# Nanobody mutations against a bacterial DNA polymerase beta domain

The target is the DNA polymerase beta domain region of a bacterial protein, and the binder is a nanobody (VHH). All complexes described here are computer models, and every binding outcome is a prediction drawn from them rather than a measurement.

Target sequence: MLTQEQILSLLRRNKAYLCHEYGVKTIGIFGSYAKGCATEESDVDVLVEFERPIGFRFVEFAEYLEKLLGRHVDVLTPAGVQGIRMAAVAMDIAGSVVCV

Starting nanobody: QVQLVESGGGLVQAGGSLRLSCAASGRTFSISEMGWFRQAPGKERESVAAIDVSDGTTHYADSVKGRFTISRDNSKNTVYLQMNSLKPEDTAVYYCAALDEGGDLLYKLKVYWGQGTQVTVSS

Residues are numbered sequentially along each chain, not by an antibody scheme. The target site includes helical F56, F58, V59 and E63, a strand bearing D74, V75 and L76, and loop residues G55, T77, I84 and R85. The starting nanobody meets it with CDR3, parts of CDR1 and CDR2, and several framework residues. Each step mutates the current lead, initially this starting design, and is compared with it.

Step 1. L106N, in CDR3, improves predicted binding and becomes the current lead. The leucine only grazes target L76 and V89, and the asparagine has no persistent target contact. No new interaction explains the gain, though a polar amide may suit this position better than a hydrophobic group with little to bury against.

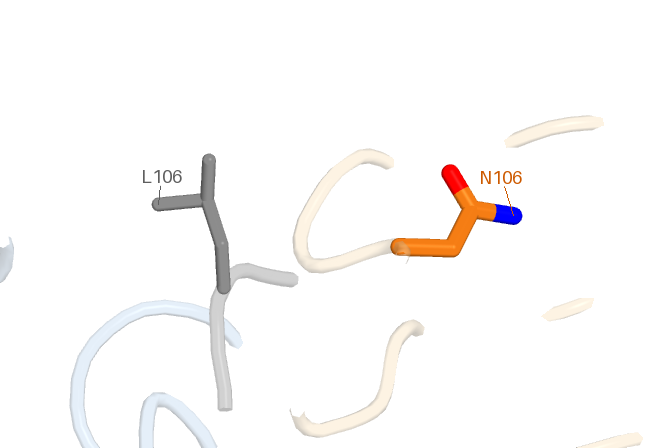
L106N, with the old binder overlaid on the new pose and no target residue near enough to draw; close-ups show old side chains in gray, new ones in orange and target residues in blue. The close-ups each come from a single predicted structure, whose polar contacts are dashed; the description keeps to bonds found in a majority of the models.

Step 2. G35S+G103Q+D104E is predicted to diminish binding sharply and is dropped. In CDR1, S35 brushes target F56 as the glycine does. In CDR3, Q103 loses a marginal contact with target G83, while E104 keeps the salt bridge to target R85. New contacts appear elsewhere, including a salt bridge from binder E44 to target K67, but binder F37 and A97 leave target F56, and binder L99 leaves target G55. The binder seems to sit differently around F56, although no single mutation can be blamed.

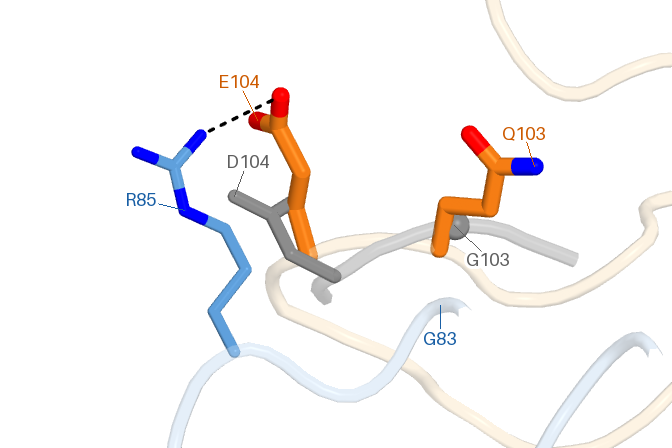
D104E and G103Q, shown with target G83 and R85.

Step 3. K110F, in CDR3, leaves predicted binding essentially unchanged, so lysine stays. Both side chains make only glancing contact with target F58. The aromatic ring finds no real packing, which suggests that this position points mostly away from the interface.

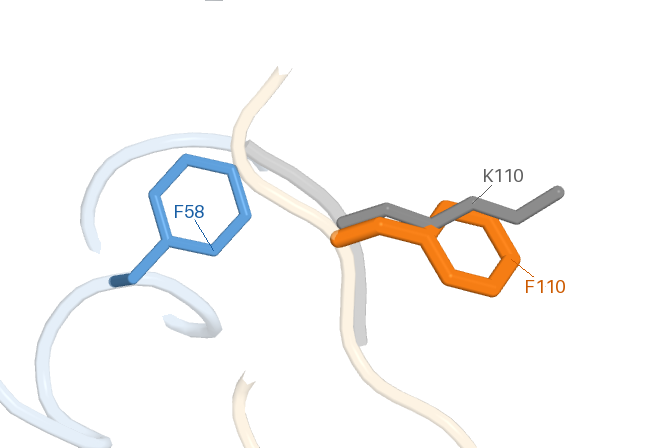
K110F, shown with target F58.

Step 4. With L109S, in CDR3, the nanobody is expected to be a much weaker binder, and the mutation is discarded. The leucine packs against target F58 and T77, and its backbone hydrogen-bonds to that of target V75. Serine keeps that bond and the F58 contact but loses T77, while binder F37 loses contact with target V59. A small polar side chain probably covers this largely hydrophobic patch poorly.

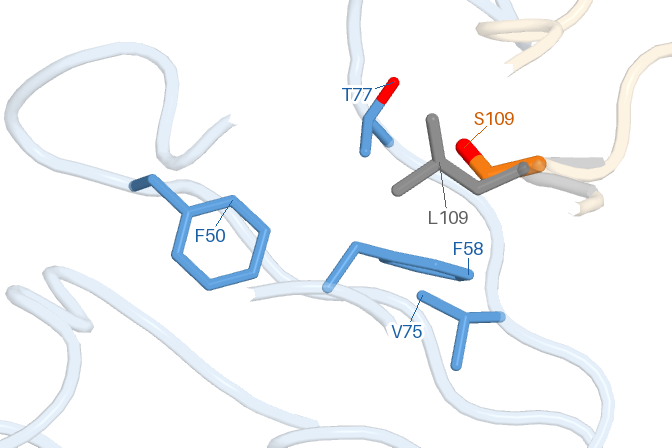
L109S, shown with target F50, F58, V75 and T77.

Step 5. G35F, in CDR1, is predicted to be severely damaging and is not kept. The glycine lies at the edge of target F56, and the variant yields no reliable binding pose from which to read contacts. A plausible explanation is that the added ring crowds the space that F56 occupies.

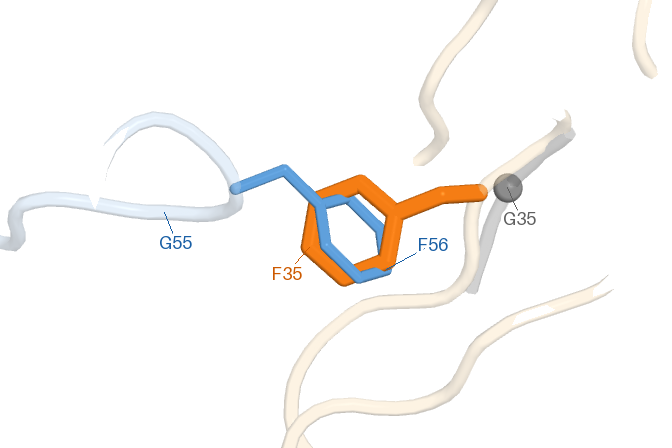
G35F overlaid on the earlier design's pose, with target G55 and F56.

Step 6. L109R greatly reduces predicted binding, and leucine is retained. Like serine, arginine at this CDR3 position keeps the F58 contact and the backbone bond to V75 on the target but loses T77. Since arginine has ample length, the likely problem is a charge placed against nonpolar surface with no acidic partner.

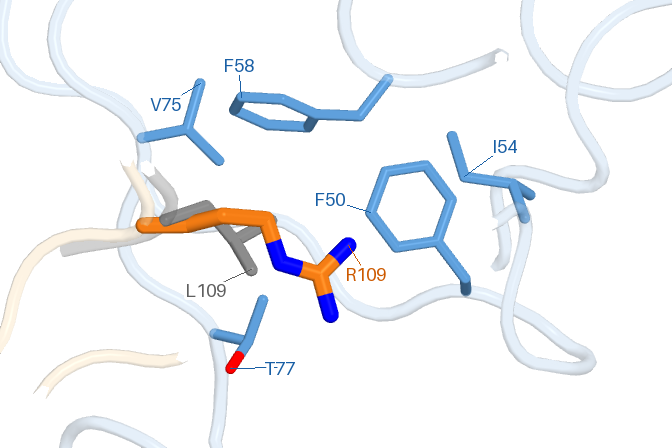
L109R, shown with target F50, I54, F58, V75 and T77.

Step 7. L109V is predicted to be tolerated, with no clear gain, and the current lead stands. Valine preserves the backbone bond and packs against target F58 and V75 instead of F58 and T77. Losing T77 therefore cannot by itself explain the serine and arginine results, and hydrophobic character appears to matter more.

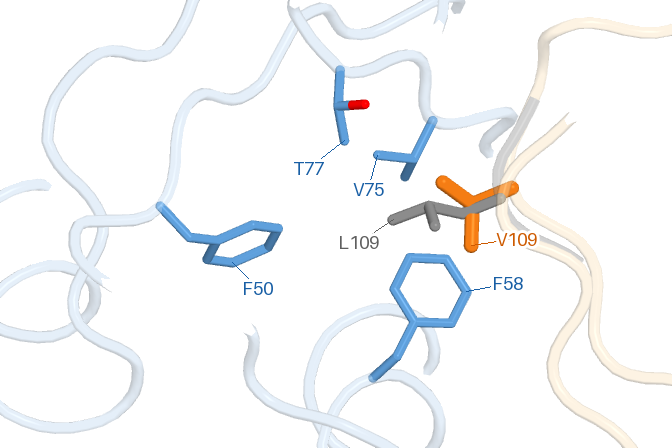
L109V, shown with target F50, F58, V75 and T77.

Step 8. Predicted binding stays about level with A98I, near the start of CDR3, and the mutation is not adopted. Isoleucine, like alanine, only skims target F56, so the extra bulk adds no useful packing. Binder F37 loses its contact with target V59 at no evident cost.

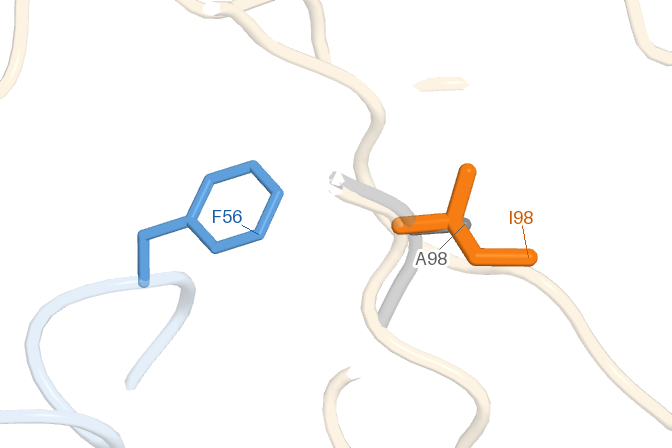
A98I, shown with target F56.

Step 9. L109M is predicted to boost binding and joins L106N in the current lead. Methionine makes the same contacts as leucine, packing against target F58 and T77 and keeping the backbone bond to V75, while the contact between binder F37 and target V59 lapses. These contacts do not explain the gain, but a flexible, unbranched hydrophobic chain may fit the patch more closely.

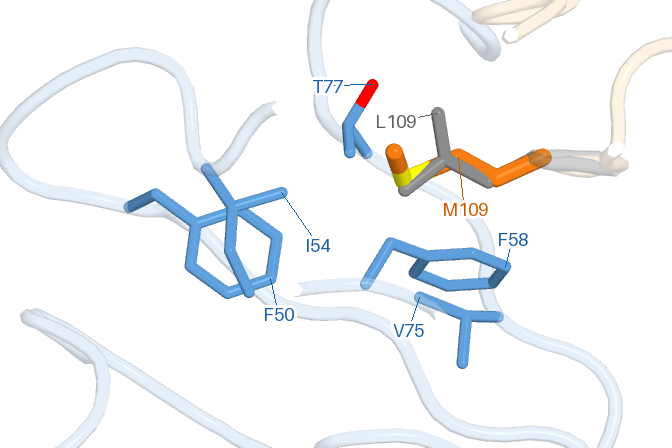
L109M, shown with target F50, I54, F58, V75 and T77.

Step 10. M34L+K108H+K110V has little net effect on predicted binding and is set aside. Position 34 in CDR1 stays on the fringe of target F56, as does position 110 in CDR3 with target F58. Binder K108, also in CDR3, forms salt bridges with target D45 and D74, whereas histidine gives these up and packs against D74 and V75. The salt bridges may be replaceable, although the accompanying mutations could mask a cost.

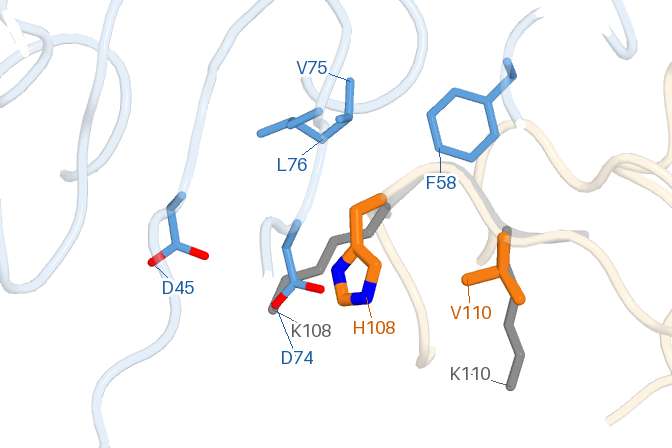
K108H and K110V, shown with target D45, F58, D74, V75 and L76.

Step 11. D52R+D104P+Y107P is expected to give a stronger binder, and all three mutations enter the current lead. In CDR2, D52 has no lasting target contact, while arginine reaches target P53 and packs against it. In CDR3, D104 by now only grazes target G83 and R85, and the proline forms a backbone hydrogen bond with R85. P107 packs against target L76 and I84, as the tyrosine does. Binder K108 and M109 gain contacts with target L76 and F50, respectively, while binder E33 loses its hydrogen bond to the target F56 backbone. The prolines may hold CDR3 in a favorable shape, but the individual contributions cannot be separated.

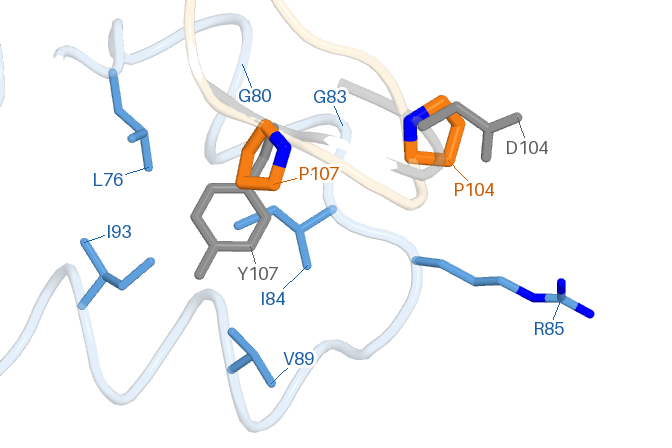
Y107P and D104P, shown with target residues including L76, G83, I84 and R85.

Step 12. K110T makes no appreciable difference to predicted binding, so the current lead is kept. Threonine is the latest CDR3 substitution here to remain peripheral to target F58. Binder V111 gains contact with F58 and binder P104 loses its backbone bond to target R85, suggesting that this bond is not essential.

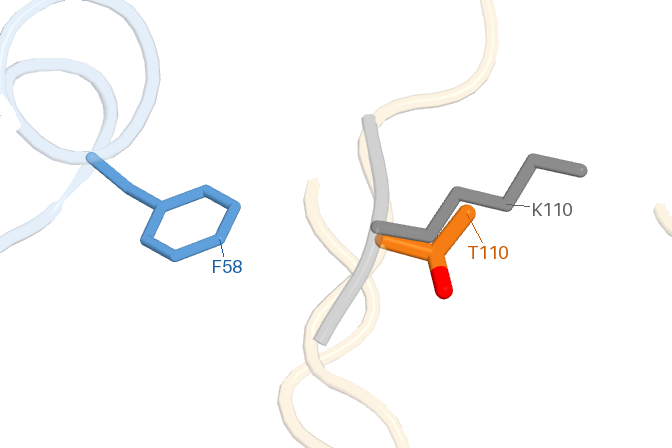
K110T, shown with target F58.

Step 13. Predicted binding is reduced by E33L+P107Y+V111Y, which is not carried forward. In CDR1, L33 adds target G55 to the existing F56 contact. In CDR3, the restored Y107 adds target G80 to L76 and I84, while Y111 keeps target V59 but trades F56 for F58. Binder P104 loses its bond to target R85, and binder M109 leaves target F50. Larger side chains at 107 and 111 may displace the loop, though the cause is not isolated.

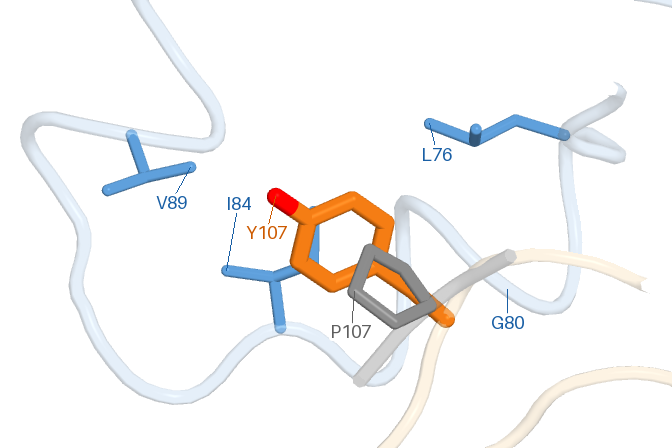
P107Y, shown with target L76, G80, I84 and V89.

Step 14. E33F+L99R+V111Y is predicted to be highly damaging and is rejected. In the current lead, E33 in CDR1 and L99 and V111 in CDR3 all pack against target F56, with L99 also touching G55 and F58, and V111 touching V59. The variant has no dependable modeled pose. Adding bulky rings and a positive charge around F56 probably disrupts its enclosure, but the share of each mutation is unknown.

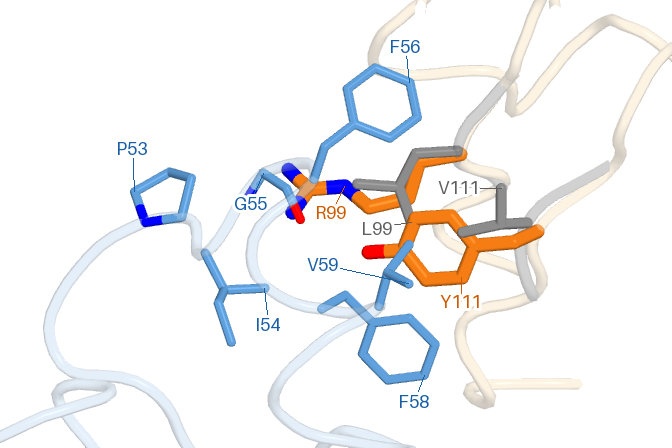
V111Y and L99R overlaid on the earlier design's pose, with target P53, I54, G55, F56, F58 and V59.

Step 15. E33D, in CDR1, is predicted to be roughly neutral, and glutamate remains. The shorter acid still packs against target F56, so the extra methylene seems dispensable. Binder M109 loses contact with target F50 without an evident penalty.

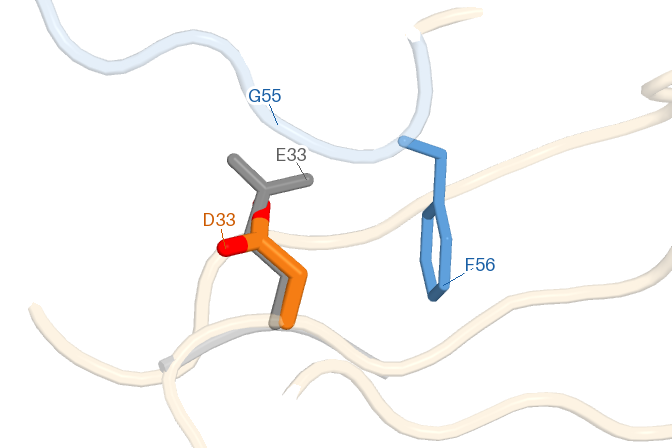
E33D, shown with target G55 and F56.

Step 16. L99I, in CDR3, is expected to make a weaker binder, so leucine stays. Isoleucine keeps target F56 and F58 but loses G55, and binder P104 loses its bond to target R85. Binder E101 gains a hydrogen bond to the G55 backbone, and binder P107 and V111 reach target G80 and F58, respectively, without making up the difference. Because the two residues are isomers, the result suggests that shape matters here, with branching next to the backbone fitting less well.

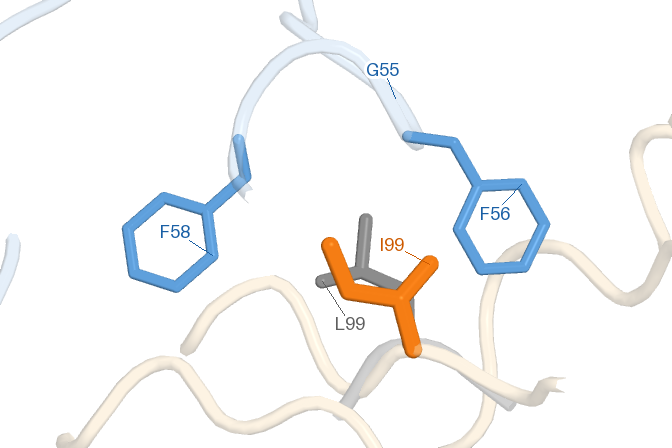
L99I, shown with target G55, F56 and F58.

Step 17. M109R is predicted to diminish binding, and methionine is retained. In the current lead, this CDR3 methionine packs against target F50, F58, V75 and T77. Arginine keeps F50, F58 and the backbone bond but loses the packing against V75 and T77, while binder P104 gains packing against target R85. As in step 6, a charged side chain appears ill suited to this patch.

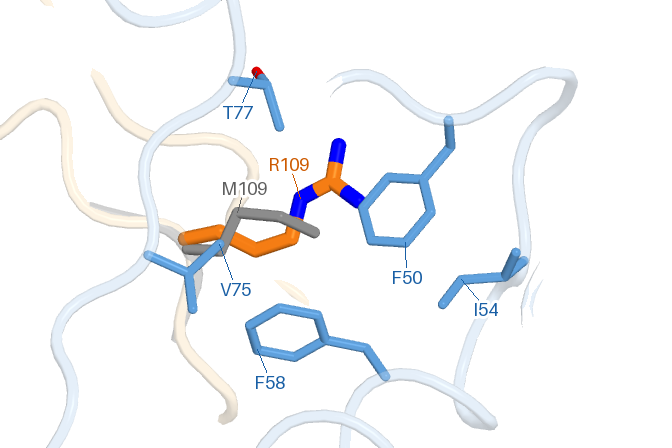
M109R, shown with target F50, I54, F58, V75 and T77.

The best design overall is the lead from step 11, which carries D52R+D104P+L106N+Y107P+L109M. Its predicted binding is much improved over the start, and its interface is modeled with confidence.

Final nanobody: QVQLVESGGGLVQAGGSLRLSCAASGRTFSISEMGWFRQAPGKERESVAAIRVSDGTTHYADSVKGRFTISRDNSKNTVYLQMNSLKPEDTAVYYCAALDEGGPLNPKMKVYWGQGTQVTVSS

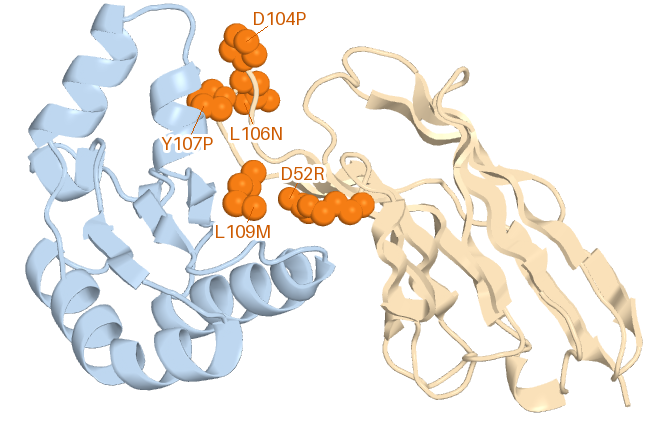
The whole final complex, with the target in pale blue, the binder in pale orange and side chains that differ from the start as orange spheres.

For this target, the predictions favor a close-fitting, mostly hydrophobic enclosure of F56, supplied by binder E33, F37, A50, A97, L99 and V111. Leucine is preferred over isoleucine at 99, either acid serves at 33, and glycine is the safest choice at 35. Binder position 109 pairs its backbone with target V75 and needs a nonpolar side chain against F58 and its neighbors, with methionine ahead of leucine and valine.

Around this core, the favored design places binder R52 on target P53, P104 and L105 at target R85, P107 on target L76 and I84, and W113 on target V59, although R52 and the prolines are supported only as a set. Salt bridges join binder R45 to target E63 and binder K108 to target D74. Asparagine is favored over leucine at 106, while the substitutions tried at 98 and 110 offer little. The predictions argue against serine or arginine at 109, a large ring at 35, and combinations that add bulk and positive charge around target F56.